Reshaping a nanobody against molybdopterin-guanine dinucleotide biosynthesis protein A

A tyrosine on a helix of the target lies where the nanobody's binding loops meet, offering a ring to pack against and a hydroxyl for hydrogen bonding. It belongs to molybdopterin-guanine dinucleotide biosynthesis protein A from unclassified Bacteroidota, and the sequence shown may be a single domain of that protein.

Target sequence: MKHLIVKIKSVTVPELYKISILFDDGKKQTIDLESILFGPLYGPLKDAKLFKQVQVDPEVTTVVWPNGADFDPATLYNWSKYESELKERASKWL

Starting nanobody (VHH): QVQLQESGGGLVQAGGSLRLSCAASGNIEIIFDMGWYRQAPGKEREFVAAIFRSGRTVYADSVKGRFTISRDNAKNTVYLQMNSLKPEDTAVYYCASNGGIYWGQGTQVTVSS

Structure prediction before any mutation:
Amino acid sequence: MKHLIVKIKSVTVPELYKISILFDDGKKQTIDLESILFGPLYGPLKDAKLFKQVQVDPEVTTVVWPNGADFDPATLYNWSKYESELKERASKWL
Amino acid sequence: QVQLQESGGGLVQAGGSLRLSCAASGNIEIIFDMGWYRQAPGKEREFVAAIFRSGRTVYADSVKGRFTISRDNAKNTVYLQMNSLKPEDTAVYYCASNGGIYWGQGTQVTVSS
């Protein structure tokens, strides 16, 4: 079975550490990233100024921050399936 | 459940090269980055390199220009090509994903002088 291919059309920041995403198929989803913003890759995104600068990269059709951090669109599309596991595992790091 | 399996570690002379591999299995869709960390005896684990699914890469300053991370999306595998190895690169190298949420078991790299 082929991997889910989905594209991100637009992104906004409705609250700090949350992003609201519109996918190409019309699905809208708000994703709370706060619990996973740690370590050298994602920890810098806790800076509110940096976090708010998220954009859709038109070449890869996913969200990207100015420091180069991004996420996979399929992971974001199915975030509700993964959020509890990701949050629980991340909390054991803190 | 995500599983990460490293391979390619070993003993090499200073100035030599090694290529590490990390294969991901299980729930691949949950993974949004993969990378490498290392821990030398008596030291804290440190970041080495990561690659995002988009292909963007990030490196620690200590390895820039010597190490290259790459990805084979069809195999869900990332590689770390380590060139110009130094004794201070000796460590257990761990594959990790999602910024350190999932971890492999580690592979030993030993660089002799």

Residues are numbered sequentially along each chain, without an antibody numbering scheme. All structures and all shifts in binding are computational predictions, and none has been checked by experiment.

In the starting model, that tyrosine, Tyr42, touches the binder's Phe32 and Asp33 in CDR1 and Phe52 in CDR2. CDR2 also forms salt bridges with the target's Asp57, Asp70 and Asp72, while CDR3 lies along the target helix bearing Glu85, Leu86, Arg89 and Trp93. Each candidate makes substitutions in the template, meaning the best binder so far, and is compared with it.

Candidate 1. Ile30Val in CDR1 leaves predicted affinity about the same. Valine, shorter by one carbon, still rests against the target's Tyr82 and Leu86 but no longer reaches Glu85, suggesting that this last contact contributes little. The starting design remains the template.

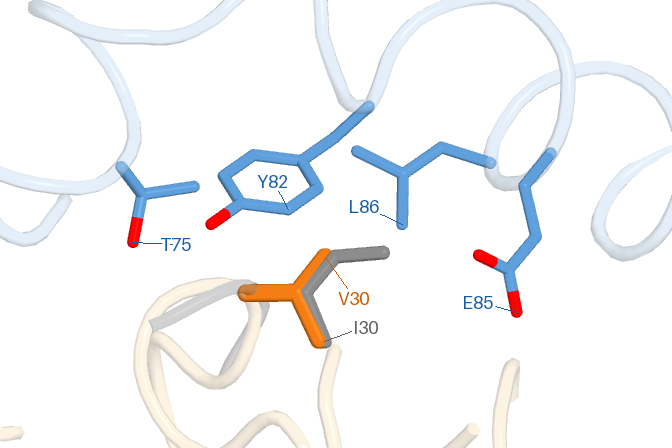
Ile30Val with the old side chain in gray, the new one in orange, and target residues Thr75, Tyr82, Glu85 and Leu86 in blue. Only one of the repeated predictions is pictured each time, with dashes for its possible hydrogen bonds; a bond that most other predictions lack is treated as absent in the text.

Candidate 2. Tyr102His in CDR3 is predicted to destabilize the complex. Both rings lie against the target's Arg89, but only tyrosine hydrogen bonds to Glu85, probably because its hydroxyl reaches farther. Some CDR1 contacts also disappear, including the bond from binder Glu29 to target Asn78. The template keeps Tyr102.

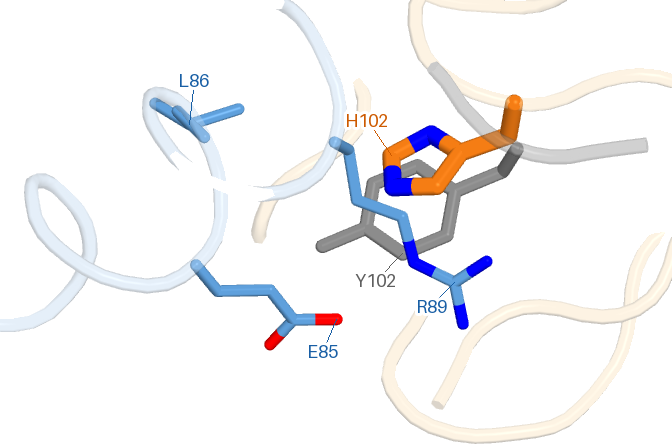
Tyr102His beside target residues Glu85, Leu86 and Arg89.

Candidate 3. With Ile31Ala and Asp33Tyr in CDR1 and Gly99Ala in CDR3, predicted affinity falls sharply. In the template, the Ile31 backbone bonds to target Thr75, Asp33 bonds to target Tyr42, and Gly99 grazes target Phe38, Leu41 and Tyr42. The candidate cannot be placed reliably on the target, so crowding near Tyr42 is only a possible explanation. Nothing is carried forward.

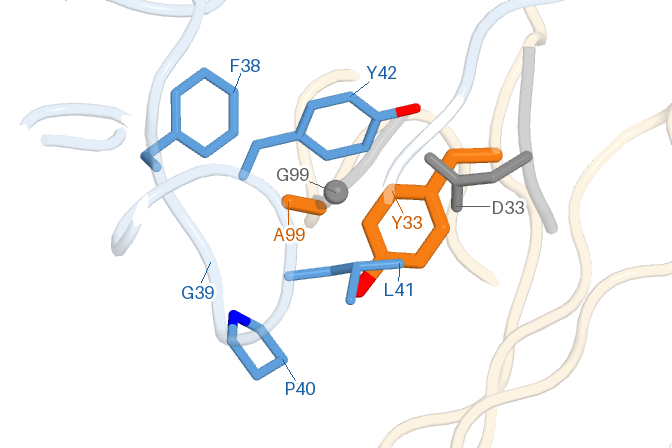
Asp33Tyr and Gly99Ala with the target stretch from Phe38 to Tyr42.

Candidate 4. Glu29Asp, Ile30Val and Asp33Glu, all in CDR1, are together predicted to stabilize the complex. Asp29 gives up glutamate's hydrogen bonds to target Asn78 and Tyr82 and bonds instead to His3 and the backbone of Leu4. Val30 again loses target Glu85, while Glu33 loses the hydrogen bond to target Tyr42 but touches both it and Leu41. The shorter acid at position 29 may suit the target's N-terminal segment, though its effect is not isolated. All three substitutions enter the template.

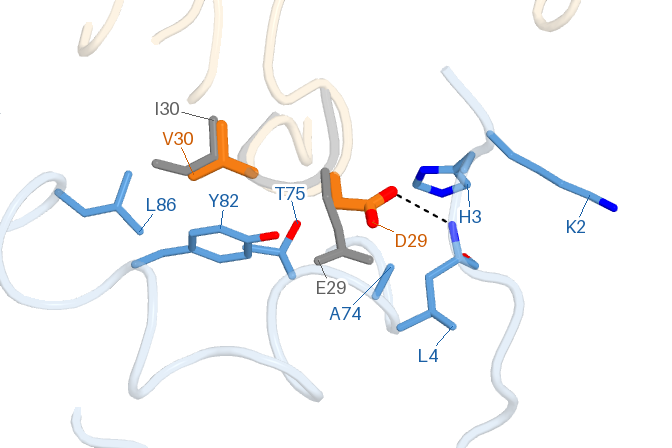
Glu29Asp and Ile30Val among target residues His3, Leu4, Ala74, Thr75, Tyr82 and Leu86.

Candidate 5. Combining Arg53Asn and Arg56Ser in CDR2 with Gly99Trp is predicted to destabilize the complex severely. The template's Arg53 pairs with target Asp72, and its Arg56 with target Asp57 and Asp70. Neutral replacements cannot form these salt bridges, and tryptophan may not fit where glycine sat. No dependable binding orientation emerges to distinguish these causes, and the template stands.

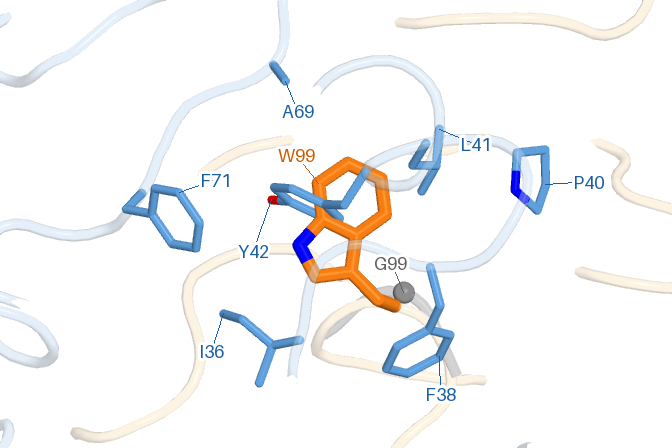
Gly99Trp, with the variant laid onto the earlier design's pose, near target residues Phe38, Leu41, Tyr42 and Phe71.

Candidate 6. Asn27Gln in CDR1, Phe52Thr and Gly99Val bring a large fall in predicted affinity. Gln27 only brushes target Tyr82, against which asparagine rested. Thr52 hydrogen bonds to target Asp70 but forfeits the phenyl ring's contacts with Tyr42, Gly68 and Ala69. Val99 presses on target Phe38 and Tyr42, while binder Glu33 and Phe47 lose target Leu41. The new contacts apparently cannot repay the lost packing, and the candidate is dropped.

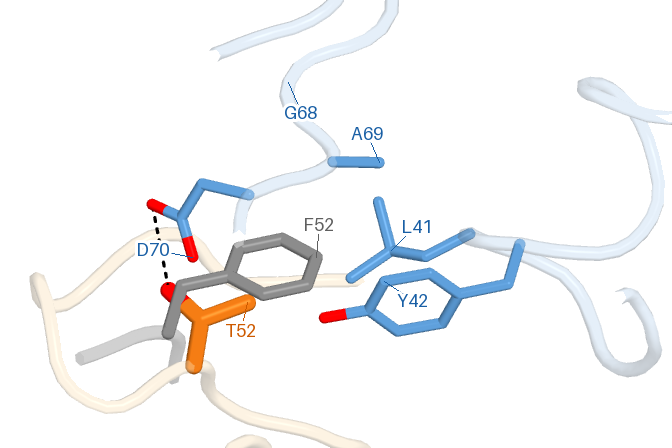
Phe52Thr with target residues Leu41, Tyr42, Gly68, Ala69 and Asp70.

Candidate 7. When Asp29Phe and Val30Leu are joined by Ser54Lys in CDR2, predicted affinity falls steeply. The binder shifts: Phe29 touches only target Ile5 in place of aspartate's hydrogen bond network, and Leu30 has no steady partner. Lys54 exchanges serine's bond to target Asp70 for salt bridges with Asp57 and Glu59, which seem insufficient to offset a dislodged CDR1. The template is unchanged.

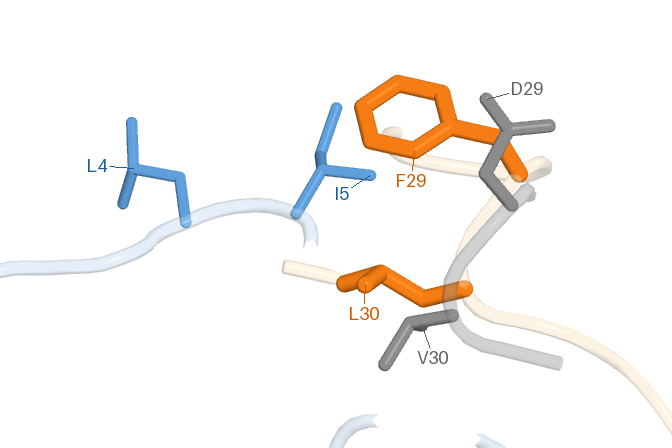
Asp29Phe and Val30Leu near target Leu4 and Ile5, with the old binder laid onto the new pose.

Candidate 8. Phe52Asp, with Gly100Leu and Tyr102Trp in CDR3, is predicted to destabilize the complex. Asp52 leaves the ring's former partners and touches only target Leu41. Leu100 adds packing against target Trp93, and Trp102 reaches target Leu86 but lacks the hydrogen bond to Glu85. The binder moves, loosening its Asp29 from target His3 and Leu4. An acid may be unwelcome near target Asp70, though any of the substitutions could be responsible. None is kept.

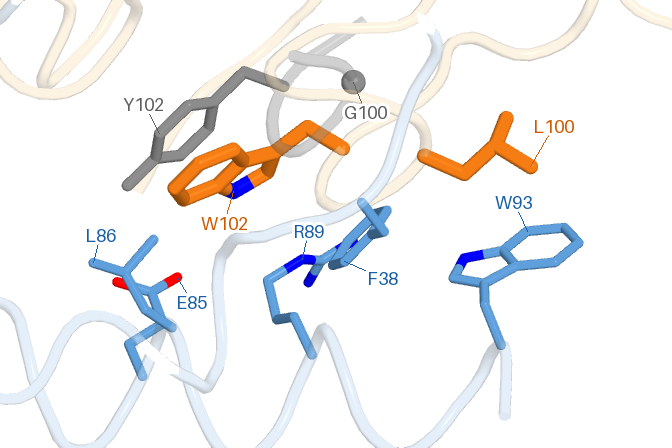
Tyr102Trp and Gly100Leu with target residues Phe38, Glu85, Leu86, Arg89 and Trp93.

Candidate 9. Phe32Leu, together with Ile101Phe and Tyr102Lys in CDR3, lowers predicted affinity greatly. In a shifted pose, Leu32 keeps target Tyr42 and Phe71 and gains Leu86, but loses Ile36, Asp72 and Thr75. Phe101 leaves the nonpolar target patch of Ile36, Phe38 and Leu86 that isoleucine covered, lying against Arg89 and Lys92. Lys102 makes no lasting contact. Shape seems to matter here as well as hydrophobicity, and the template stays as it is.

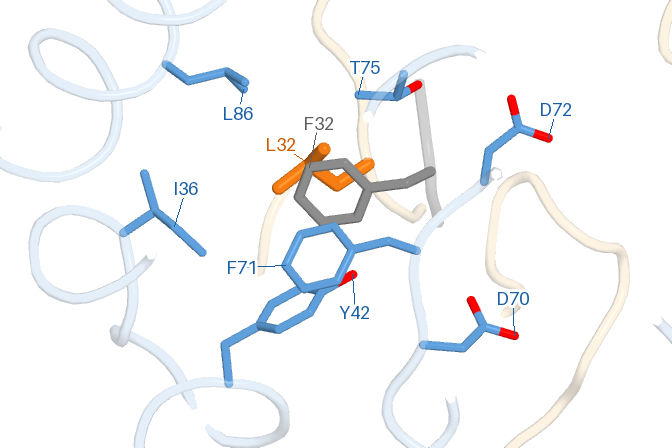
Phe32Leu among target residues Ile36, Tyr42, Phe71, Asp72, Thr75 and Leu86.

Candidate 10. Arg56Trp alone has no clear effect on predicted affinity. The salt bridges to target Asp57 and Asp70 vanish, and the indole settles against Asn67 and Gly68. Meanwhile binder Phe52 reaches target Leu41, and the backbones of binder Arg53 and Ser54 bond to target Asp70. Gains and losses appear to balance, so the template retains Arg56.

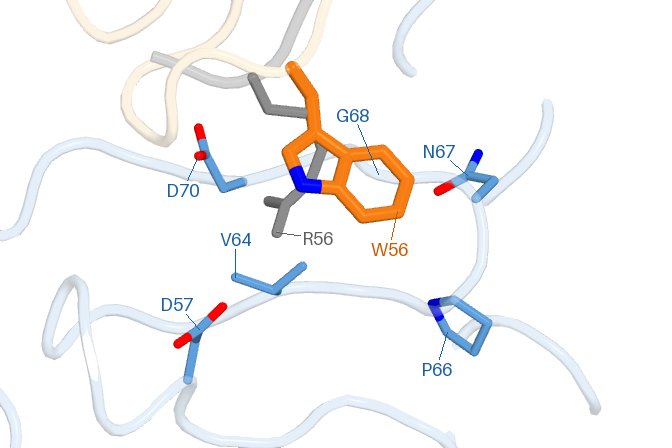
Arg56Trp with target residues Asp57, Val64, Asn67, Gly68 and Asp70.

Candidate 11. With Phe32Tyr, Arg56Trp and the CDR2 substitution Val58Thr, predicted affinity rises. Tyr32 keeps target Tyr42, Phe71, Asp72 and Thr75 but loses Ile36. Trp56 rests on target Gly68, the neighboring gains of candidate 10 recur, and Thr58 eases away from target Leu41. Since Arg56Trp alone is neutral, the benefit presumably involves one or both of its companions, though the contacts do not show how. This candidate becomes the template.

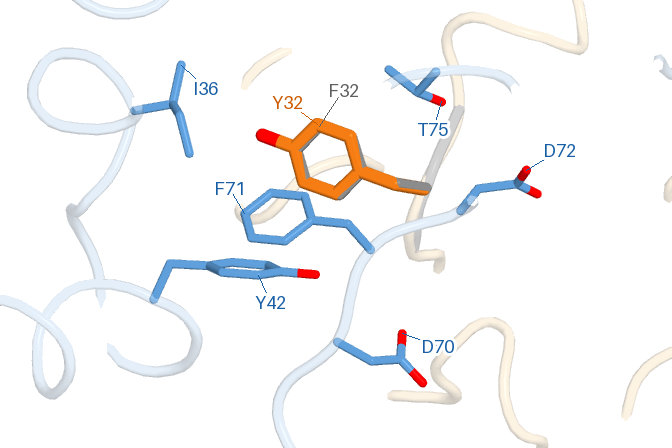
Phe32Tyr among target residues Ile36, Tyr42, Asp70, Phe71, Asp72 and Thr75.

Candidate 12. Gly26Ala in CDR1, Ser54Ala and Gly100Tyr are predicted to destabilize the complex. Ala26 loses a faint contact with target Met1, and Ala54 loses serine's hydrogen bonds to target Asp70. Where glycine skimmed target Phe38 and Trp93, Tyr100 engages Leu41 and Arg89. The binder shifts, perhaps to accommodate this ring, and its Asp29 loses contacts with target His3 and Leu4. These substitutions are set aside.

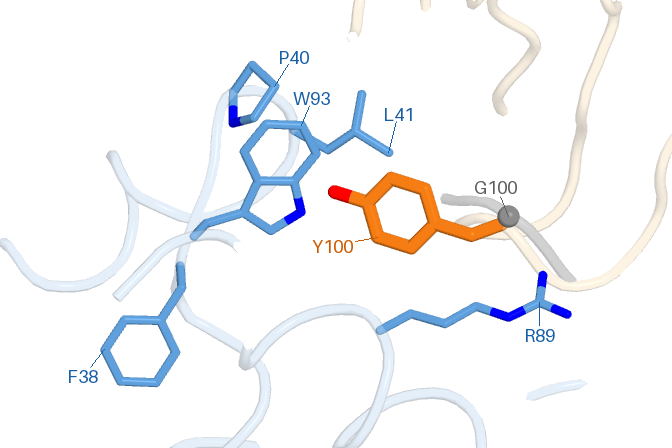
Gly100Tyr near target Phe38, Leu41, Arg89 and Trp93, with the old binder laid onto the new pose.

Candidate 13. Arg53Tyr alone is predicted to stabilize the complex. The salt bridge to target Asp72 is lost, but the ring spreads across Thr62, Phe71, Asp72 and Pro73, and the backbone bond to Asp70 survives. Charged groups pay a price for shedding water, so broad packing may be worth more than an ion pair even on this acidic surface. Tyr53 joins the template.

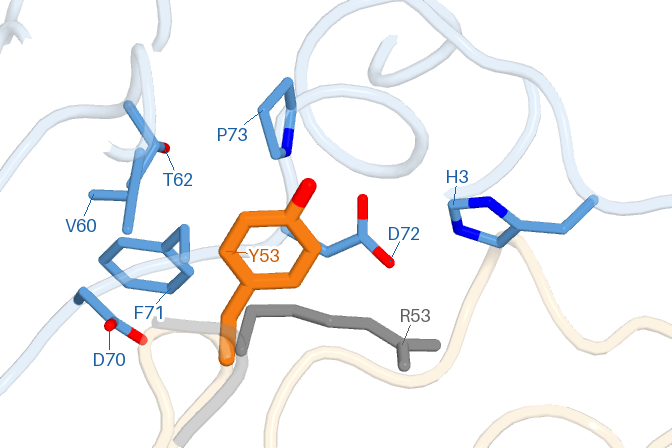
Arg53Tyr with target residues Thr62, Asp70, Phe71, Asp72 and Pro73.

Candidate 14. Tyr32Met makes predicted affinity fall. Methionine retains target Tyr42, Phe71 and Thr75 and trades Asp72 for Ile36. Binder Ile101 loses target Ile36 and binder Phe52 loses target Gly68, although CDR1 gains hydrogen bonds. The contacts give no clear verdict, but a rigid ring may fill this site better than a flexible chain. Tyr32 stays.

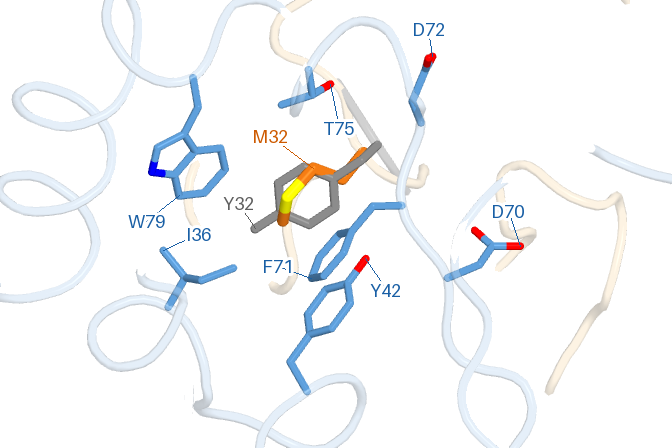
Tyr32Met among target residues Ile36, Tyr42, Phe71, Asp72, Thr75 and Trp79.

Candidate 15. Ala50Met, Ser54Val and Thr58Asp, all in CDR2, are predicted to destabilize the complex strongly. Met50 touches target Leu41 as alanine did, while Asp58 loses threonine's light contact with it. Val54 keeps the backbone bond to target Asp70 but has no hydroxyl for the side-chain bond. Binder Phe47 and Phe52 lose target Leu41 and Tyr42, respectively, possibly because methionine crowds them. The template is retained.

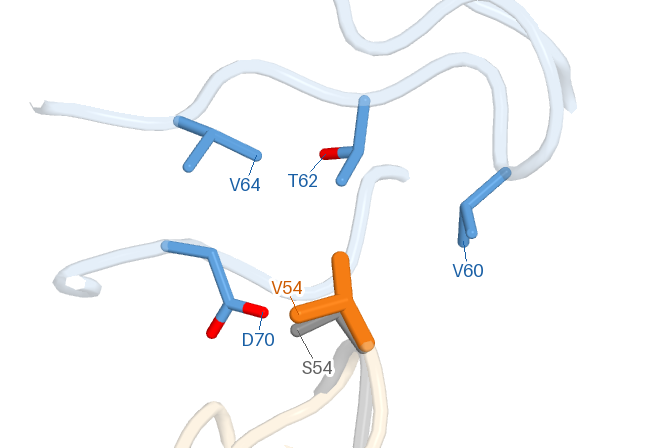
Ser54Val beside target residues Val60, Thr62, Val64 and Asp70.

Candidate 16. After Val30Leu, Tyr32Lys and Tyr53Gly, predicted affinity falls far below the template's. Leu30 keeps valine's partners. Lys32 forms a salt bridge with target Asp72 but loses Tyr42 and Thr75, and Gly53 retains only its backbone bond to target Asp70. Binder Ser54 also loses its side-chain bond to that aspartate. Removing both rings is a plausible cause, and the candidate is discarded.

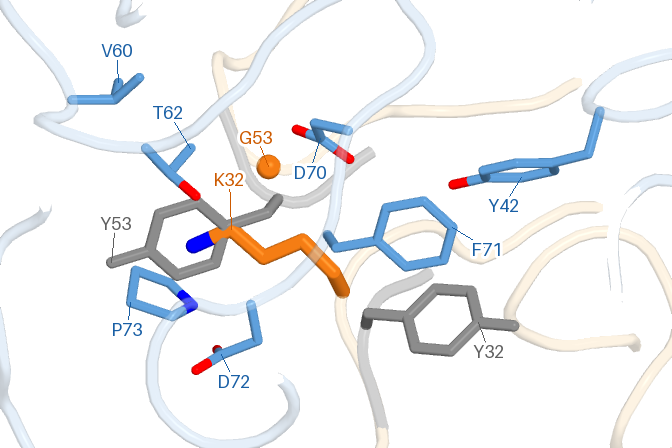
Tyr32Lys and Tyr53Gly with target residues Tyr42, Thr62, Asp70, Phe71, Asp72 and Pro73.

Candidate 17. Tyr53Phe and Ser54Val, with Asn98His in CDR3, are predicted to destabilize the complex greatly. Phe53 keeps tyrosine's partners and adds target Val60, while His98, like asparagine, scarcely meets the target. Val54 again lacks the side-chain bond to target Asp70. That loss may contribute, but such modest contact changes do not explain so large a fall. None of these substitutions is adopted.

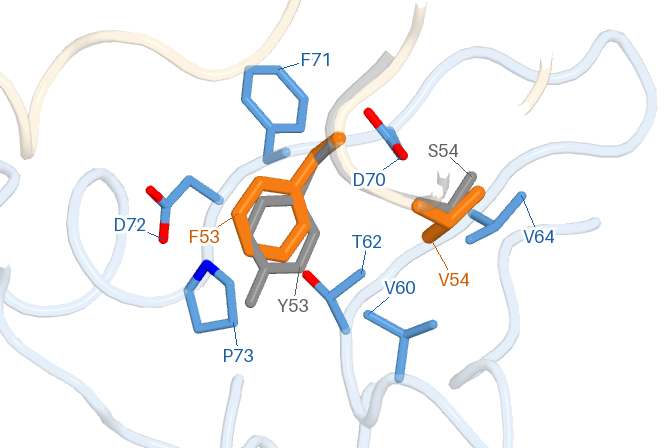
Tyr53Phe and Ser54Val with target residues Val60, Thr62, Asp70, Phe71, Asp72 and Pro73.

The best design overall is candidate 13, which carries Glu29Asp, Ile30Val, Phe32Tyr, Asp33Glu, Arg53Tyr, Arg56Trp and Val58Thr. Its predicted affinity is far above that of the starting nanobody, and its interface is modelled with confidence.

Final nanobody: QVQLQESGGGLVQAGGSLRLSCAASGNIDVIYEMGWYRQAPGKEREFVAAIFYSGWTTYADSVKGRFTISRDNAKNTVYLQMNSLKPEDTAVYYCASNGGIYWGQGTQVTVSS

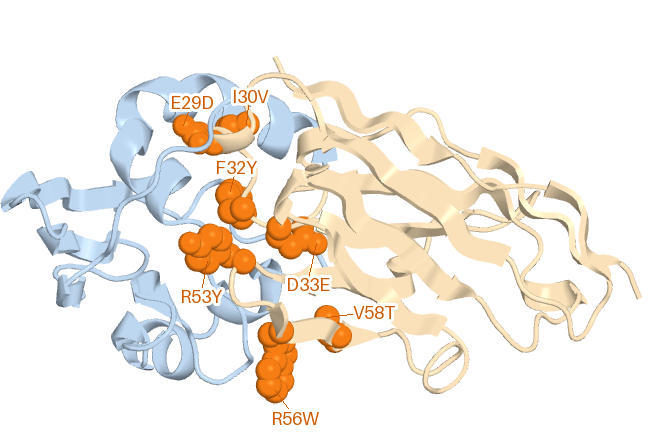
The whole final complex, with the target in pale blue, the binder in pale orange, and side chains that differ from the start as orange spheres.

Against this target, the predictions favor an aromatic center: binder Tyr32 and Phe52 around target Tyr42, and binder Tyr53 over target Thr62, Phe71 and Pro73. Single substitutions support the choices at 32 and 53, whereas the evidence at 52 comes from combinations. Nonpolar contacts surround this center, with binder Val30 on target Tyr82 and Leu86, binder Ile101 on target Ile36, Phe38 and Leu86, and binder Ala50 and framework Phe47 on target Leu41.

The favored designs also keep well-placed polar groups: binder Asp29 at the backbone of target Leu4 and Thr75, the hydroxyl of binder Ser54 at target Asp70, and that of binder Tyr102 at target Glu85. Of these positions, only 102 is tested alone. There is some freedom at binder position 30, which accepts isoleucine or valine, and at 56, which accepts arginine or tryptophan.

The predictions argue against exchanging the central rings for small, flexible or charged side chains, even when a salt bridge results. They also favor leaving binder Gly99 and Gly100 as they are, since every candidate that enlarges either loses predicted affinity, although always alongside other substitutions.